A binder for this site on the AraC effector-binding domain-containing protein from Vibrionaceae has to satisfy a mixed surface, where aromatic and aliphatic side chains on strands and loops lie beside helices bearing polar and acidic groups. Covering the nonpolar parts is favorable, but polar groups buried along the way need partners to replace the water they lose. All structures and binding outcomes described here were computed, and none was measured in an assay.

The target sequence was: MDVKQTTLGTVLCIRKHLTLPEVGHVSQDCCSAILDIIDRSALTVTGPWHFVSYGLPDDTESEFEIEFCLPVVGDGPEALAHQAEYHTLPAFRCATRQYSGELSGLFEHGYRPLLEAIKAEGYELTGESREVYHQWFGPGSADNVIEIQFGIRDAD

The starting nanobody (VHH) was: EVQLVESGGGLVQPGGSLRLSCAASGRTFRGFSMGWYRQAPGKGRELVAGIDVLTGPKGYADSVKGRFTISRDNAKNTLYLQMNSLRPEDTAVYYCAFTGGPLLPRGDGDDVYWGQGTLVTVSS

A model of the two together, with the target as the first chain:
Amino acid sequence: MDVKQTTLGTVLCIRKHLTLPEVGHVSQDCCSAILDIIDRSALTVTGPWHFVSYGLPDDTESEFEIEFCLPVVGDGPEALAHQAEYHTLPAFRCATRQYSGELSGLFEHGYRPLLEAIKAEGYELTGESREVYHQWFGPGSADNVIEIQFGIRDAD
Amino acid sequence: EVQLVESGGGLVQPGGSLRLSCAASGRTFRGFSMGWYRQAPGKGRELVAGIDVLTGPKGYADSVKGRFTISRDNAKNTLYLQMNSLRPEDTAVYYCAFTGGPLLPRGDGDDVYWGQGTLVTVSS
Repeated sequence: MDVKQTTLGTVLCIRKHLTLPEVGHVSQDCCSAILDIIDRSALTVTGPWHFVSYGLPDDTESEFEIEFCLPVVGDGPEALAHQAEYHTLPAFRCATRQYSGELSGLFEHGYRPLLEAIKAEGYELTGESREVYHQWFGPGSADNVIEIQFGIRDAD
Repeated sequence: EVQLVESGGGLVQPGGSLRLSCAASGRTFRGFSMGWYRQAPGKGRELVAGIDVLTGPKGYADSVKGRFTISRDNAKNTLYLQMNSLRPEDTAVYYCAFTGGPLLPRGDGDDVYWGQGTLVTVSS
């Protein structure tokens, strides 16, 4: 577990309210729409996909807010299709863990150790969390690289 | 509304080569990643090769590294798998797939768009 502050700057994003089982197909549609906007503009991508969750649930029934974000710079249109918007993400203090491997191992080798370490250090969770997709080849690839970030604050 | 059609499979001798193609019809998908999977008789489906659509890096299963090459042609909306130095253990139905996005502990959602598959048989 590392603790750091990240500043991502301006992102192109699409916001949704959904449940965990819906994230896969919704993210496909949203990521495709974001890339279509990029292709039609002078925007330049400056970093990997960031999926930003607010109130990430531990069940399959609770709705939560998620933003599918791609960091960008350059001239883009003021009005965006597909409910996309520009968002300047604020500085984000987080506890982080990088996971490499198949998607099936993400919880046991990514989320669980990170959440246990956060609790052991006595941090409070802010409610914001992020998955950063440094490298993604598909659910069965051992070469995926996913960074998990939980927003934290000091307890005392 | 999206259909993925694989082609290029067939019977080939050990040491031979084949080139698989996956054409997307309908809406073009450029989502999260694109890849080739295979399923041998009596086995589960495994990732063979993938490409990170955003940044371009390619990943391969250890069993095919140095022999298989994934590539794509954006103008033709087509994904390719060049298979060289084929071995009998490469015999499988090969599927192309586009994935939208992870995530996170999802027990049951399958967010992969699959083609119908193309059979590759490597036999003398």

Residues are numbered sequentially along each chain, without an antibody numbering scheme. Each candidate was made from, and compared with, the best design so far, called the parent. Changes always refer to the binder.

The first candidate, L104A/D110T in CDR3, was expected to enhance affinity and became the parent. Binder L104 had rested against target Y111, whereas the alanine made a backbone hydrogen bond to target E131. T110 grazed the target where the aspartate had made no steady contact. Binder L103 gained packing on target L20 and L56, and binder P105 on L56, although binder G100 lost its backbone bond to target Q28. The smaller residue at 104 may have let the loop settle differently, but neither change was tested alone.

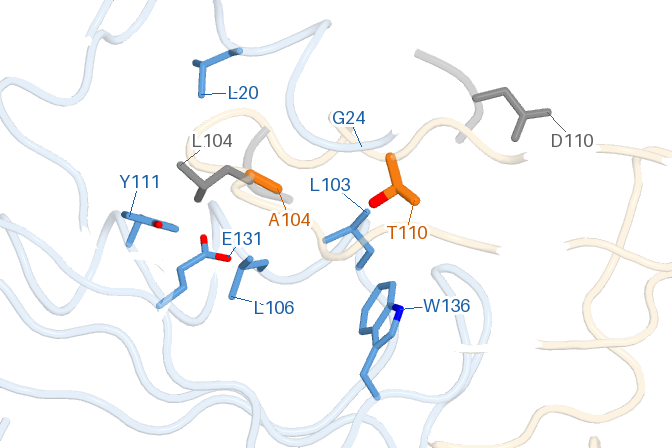
L104A/D110T near target L20, G24, L103, Y111, E131 and W136, with old side chains in gray, new ones in orange and target residues in blue. These views use one predicted model apiece and draw its polar contacts as dashes; only those that persist from model to model count as bonds in the text.

Y113K, in CDR3, was expected to reduce affinity sharply. The tyrosine had packed against target H25 and Q28 and hydrogen-bonded to H25 and D29, while lysine only brushed Q28. Even with an acid nearby, a flexible cation was apparently a poor substitute for a ring offering both a flat face and a hydroxyl.

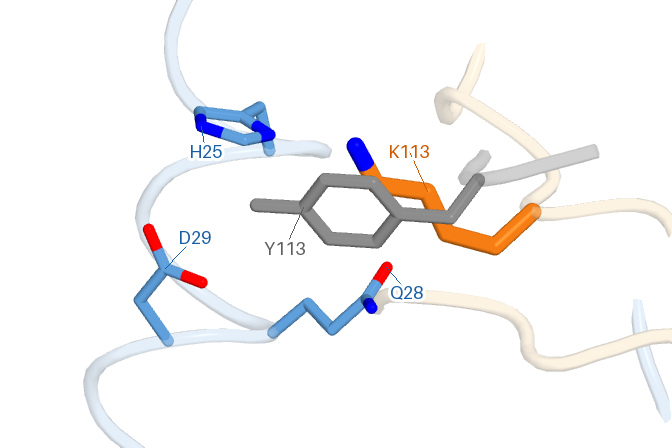
Y113K beside target H25, Q28 and D29.

A reduction in affinity was expected for G100N/L103V, both in CDR3. N100 kept the glycine's backbone bond to target W136 and added contacts with G24 and Q28. At binder position 103, leucine had reached target L20, V23, L56, F64 and E131, but the shorter, branched valine lay against target L103, L106, Y133, W136 and I146. This suggested a repositioned loop, for which either change could have been responsible.

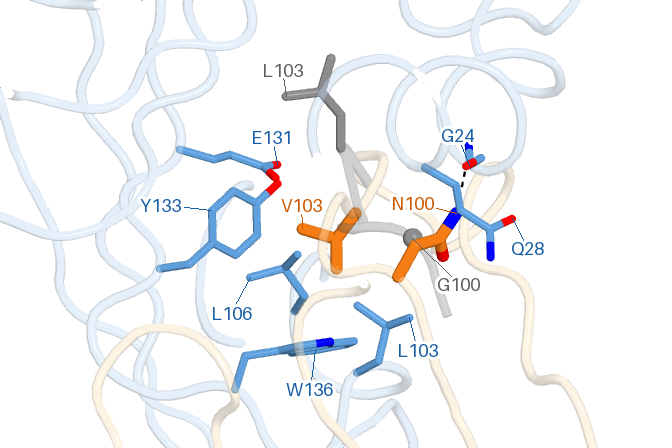
G100N/L103V among target G24, Q28, L103, L106, Y133 and W136.

G100L alone was expected to reduce affinity greatly. The parent's glycine had bonded to target W136 through its backbone, and the variant could not be placed reliably on the target. Since asparagine had fitted here, albeit in a poorer design, the position probably admitted some side chains but not a bulky hydrophobe.

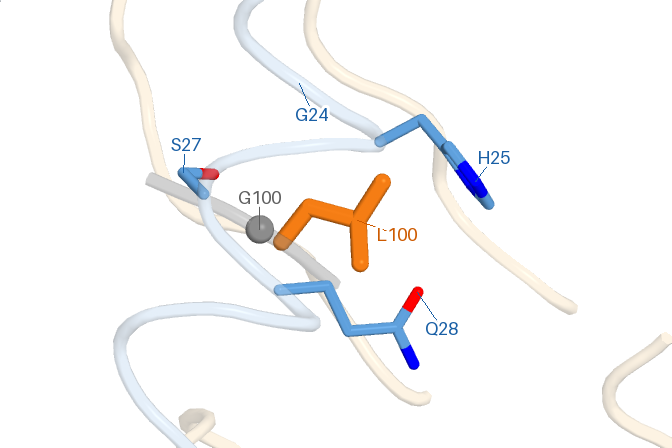
G100L near target G24, H25, S27 and Q28.

In CDR2, P57N was expected to enhance affinity, and it was carried forward. Asparagine lay against target F137 as proline had, and binder R30 gained a salt bridge to target D36. The local packing did not explain the gain, though replacing proline frees the backbone and adds a polar amide.

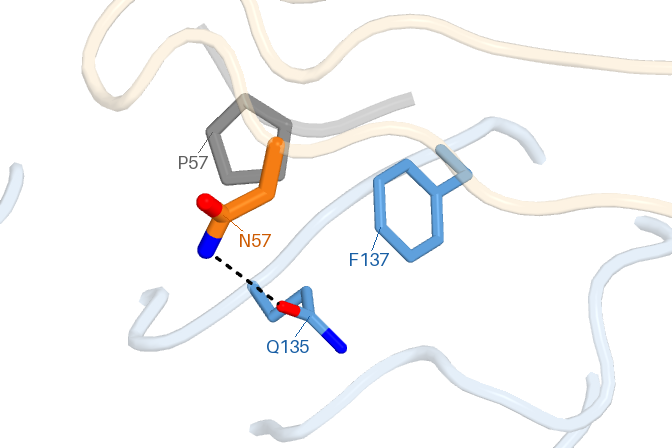
P57N beside target Q135 and F137.

The CDR3 pair T99D/R106H was expected to leave affinity about the same, so the parent stayed. D99 kept the threonine's hydrogen bond to target W136, trading contact with P139 for packing on W136 and a backbone bond to Q28. H106, like the arginine, bonded to the backbone of target D58, and also packed against it. Binder G100 lost its bond to W136, so gains and losses may have cancelled.

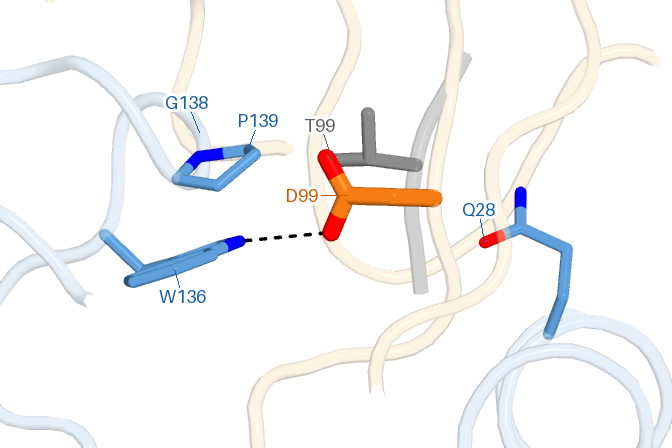
T99D with target Q28, W136, G138 and P139.

With T28S/F32I/S33A in CDR1, affinity was expected to be enhanced, and this candidate became the parent. Isoleucine kept the phenylalanine's packing on target C31, F51 and W136 but gave up W49, Y133 and a backbone bond to Q28. A33 stayed against target W136 and F137 without the serine's hydrogen bond, and S28 was only marginally closer to contact than the threonine. Binder A104 and V112 gained packing on target L103 and P139, respectively. A more compact CDR1 may have helped CDR3 to seat, although no single change could be credited.

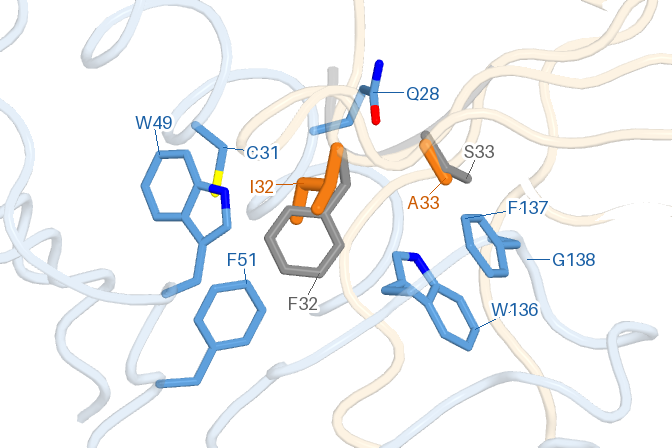
F32I/S33A among target C31, W49, F51, W136 and F137.

No appreciable change in affinity was expected from G59Y in CDR2, and it was not kept. Tyrosine covered target F137, S141 and D143, where glycine had made little contact. However, framework L47 of the binder lost target G140, and binder A104 lost target L103, possibly offsetting the added surface.

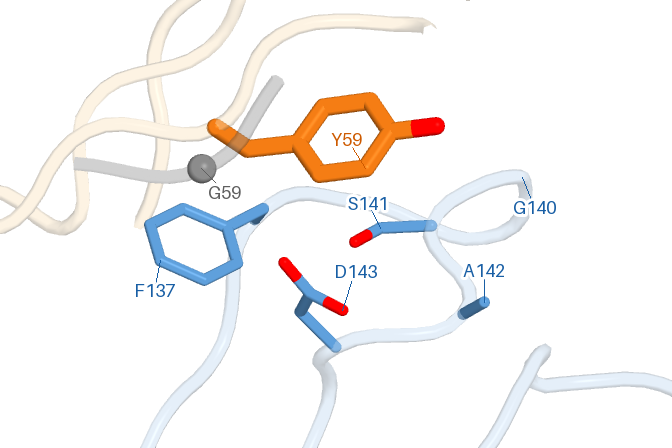
G59Y beside target F137, G140, S141 and D143.

G59Y/T99Q/R106L was expected to match the parent in affinity and was set aside. The tyrosine sat as before, while in CDR3 Q99 packed on target G138 and L106 on target L20, D58 and D59, replacing residues that made only glancing contact in this parent. Binder Y113 gained a hydrogen bond to target D29, but binder D111 lost one to the backbone of target H25. These positions appeared tolerant, with little to gain from extra contact.

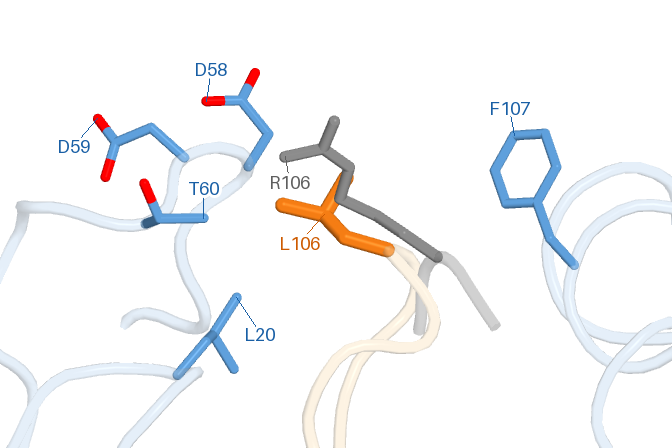
R106L near target L20, D58, D59 and F107.

For R30A/D111E, in CDR1 and CDR3, expected affinity was essentially unchanged, and the parent was retained. The arginine's contacts with target L35 and salt bridges to D36 and D39 gave way to a backbone bond to target S32. E111 kept the aspartate's contacts with target G24 and the backbone of H25. The salt bridges may have been worth little, as is common when water competes for the charges, unless the second change compensated.

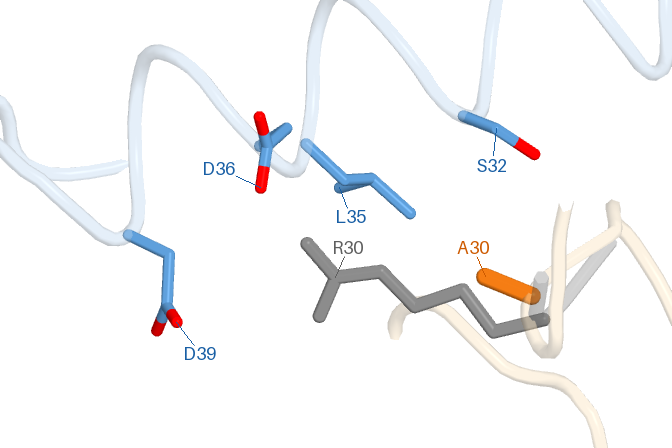
R30A beside target S32, L35, D36 and D39.

G31F/I32T/G59L, spanning CDR1 and CDR2, was expected to reduce affinity. F31 made scarcely more contact than glycine, while L59 packed on target F137 and D143. T32 met target W49 and hydrogen-bonded to W136, but lost the isoleucine's packing on C31, F51 and W136. The binder shifted, and its R27 lost a salt bridge to target D29. A hydroxyl in a nonpolar patch was one plausible cause among the three changes.

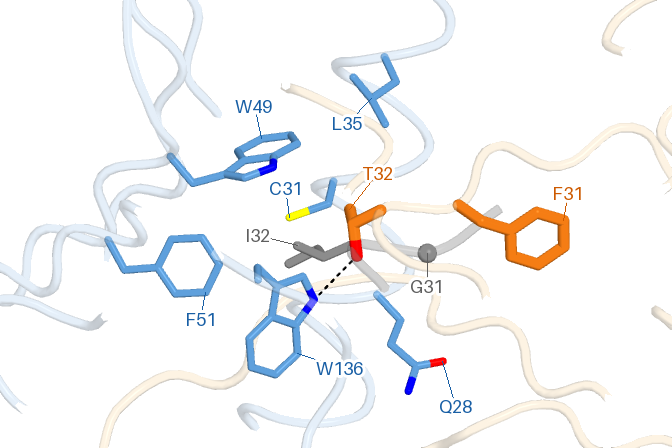
G31F/I32T near target C31, L35, W49, F51 and W136.

Affinity was expected to be reduced by V53W in CDR2. Tryptophan packed on target L35, which valine had only skimmed. The contacts did not account for the loss, though the large ring may have been awkward for the loop to accommodate.

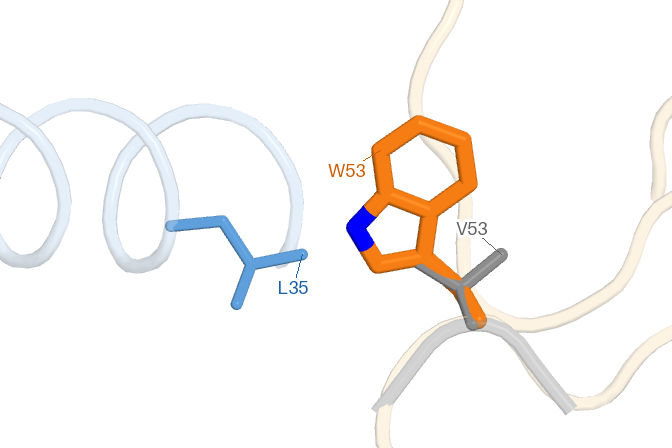
V53W beside target L35.

P102K/G109R, in CDR3, was expected to reduce affinity severely. Binder P102 had nestled against target L103, Y133 and W136, with binder G109 at the fringe, and the variant gave no dependable binding arrangement. Exchanging a rigid, nonpolar ring for a charge among aromatics seemed the likelier cause, but the arginine could not be excluded.

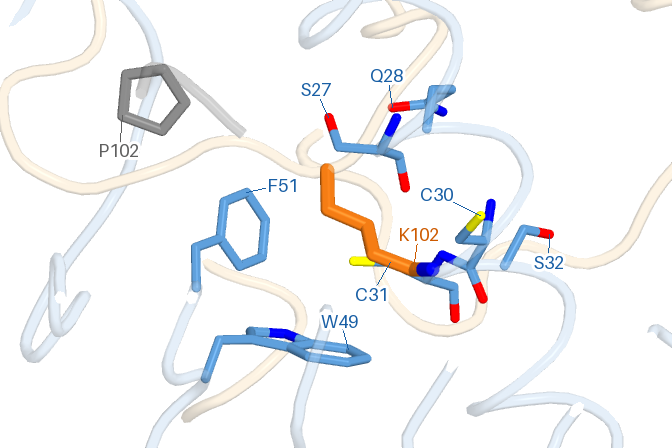
P102K laid onto the parent's pose, near target S27, Q28, C31, W49 and F51.

For I32Y/D52T, in CDR1 and CDR2, a large reduction in affinity was expected. The modelled complex was too uncertain to assign contacts. In the parent, I32 had packed on target C31, F51 and W136, and D52 had touched target F137 and hydrogen-bonded to the backbone of W136. Phenylalanine had fitted at 32 earlier, so the added hydroxyl or the lost carboxylate was more suspect than the ring alone.

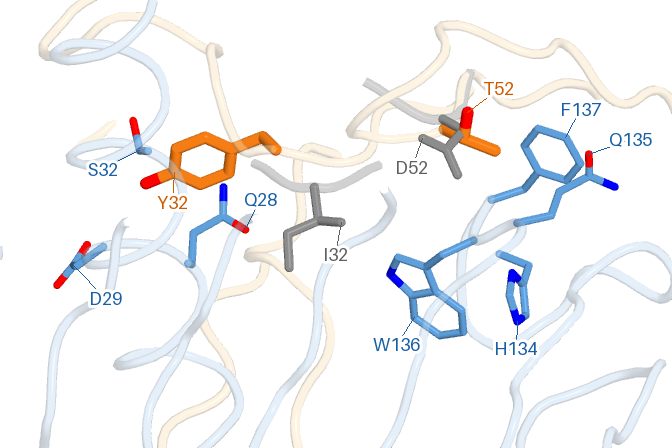
I32Y/D52T laid onto the parent's pose, near target Q28, S32, Q135, W136 and F137.

The single CDR2 change L54Y was expected to reduce affinity markedly. Leucine had fitted against target V45, P48, W49 and L70. Tyrosine kept V45 and P48 and reached G47, but lost W49 and L70, suggesting that a long, flat ring could not occupy the same hydrophobic recess.

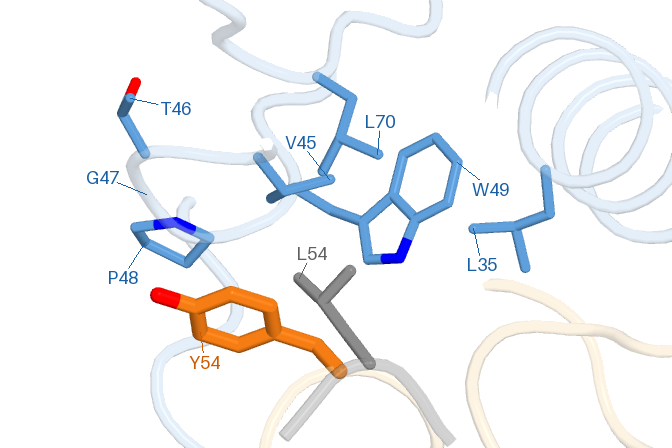
L54Y among target V45, G47, P48, W49 and L70.

Combining G101N/G109W in CDR3 was expected to reduce affinity. N101 preserved the glycine's backbone bond to target S27 without adding contacts, and W109 gained packing on target P139. The contacts left the result unexplained, although either glycine may have allowed a backbone shape that larger residues disfavor.

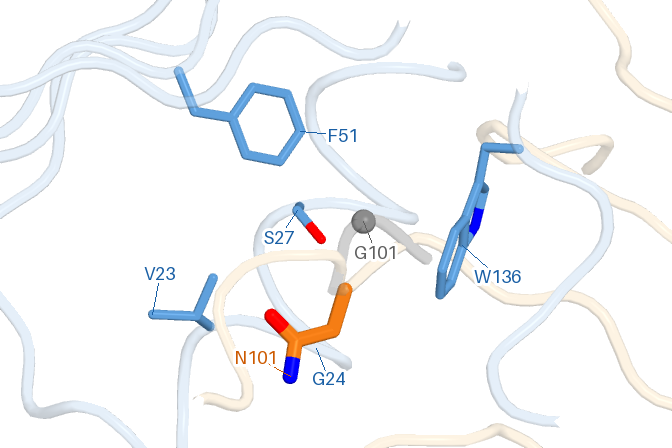
G101N near target V23, G24, S27, F51 and W136.

I32F/L54F/G59S, in CDR1 and CDR2, was expected to reduce affinity substantially. F32 regained target W49 and Y133, and S59 added hydrogen bonds to target S141 and D143. F54 retained the leucine's contacts except for target W49, and binder R30 lost its bonds to target L35 and D36. The parallel with L54Y pointed to the ring at 54, though the restored F32 may have contributed.

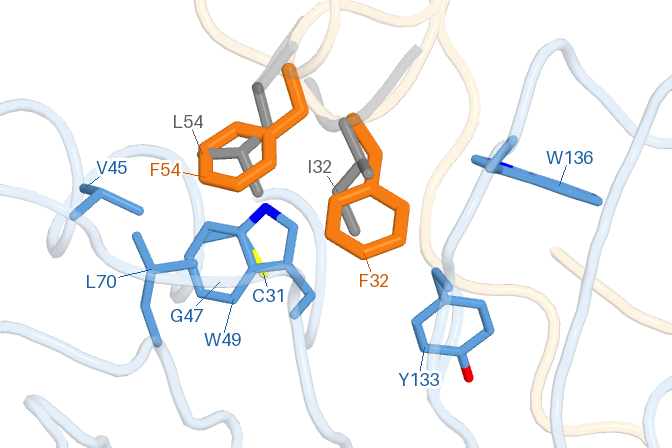
I32F/L54F among target C31, V45, W49, L70, Y133 and W136.

From G31E, in CDR1, reduced affinity was expected. Glutamate, like glycine, hardly met the target, but binder R30 lost its bonds to target L35 and D36, and binder L103 its backbone bond to target E131. Repulsion from the acidic target helix was possible, as was a preference for glycine in the loop, which would also fit the candidate containing G31F.

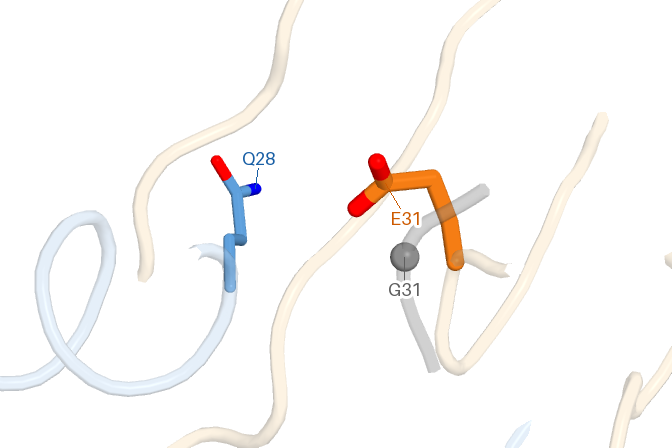
G31E beside target Q28.

The best design overall carried T28S/F32I/S33A/P57N/L104A/D110T. It was expected to have much higher affinity than the start, and its interface was predicted with confidence, including a hydrogen bond from binder N57 to target Q135.

Its sequence was: EVQLVESGGGLVQPGGSLRLSCAASGRSFRGIAMGWYRQAPGKGRELVAGIDVLTGNKGYADSVKGRFTISRDNAKNTLYLQMNSLRPEDTAVYYCAFTGGPLAPRGDGTDVYWGQGTLVTVSS

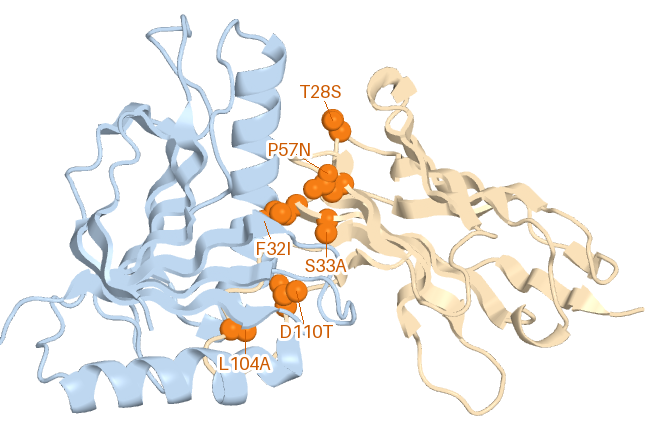
The final complex, with the target in pale blue, the binder in pale orange and side chains that differ from the start as orange spheres.

The predictions favored compact nonpolar side chains on the target's hydrophobic surface: binder I32 and A33 around target F51, W136 and F137, binder L54 against target W49 and L70, binder P102 against target Y133 and W136, and binder L103 reaching target L20, V23 and F64, followed by a small residue at 104. At the polar margins they favored binder Y113 on target H25 and Q28, binder D52 at the backbone of target W136, and asparagine over proline at 57. The evidence was clearest for binder positions 54, 57 and 113, which were varied alone, while 30, 59, 99 and 106 appeared more permissive. The changes to avoid were aromatic rings at 53 or 54, lysine at 113, replacement of the glycines at 31 and 100 and, less certainly, polar or charged groups at 32 and 102 or larger residues at 101 and 109. Added contact alone did not reliably improve predicted affinity.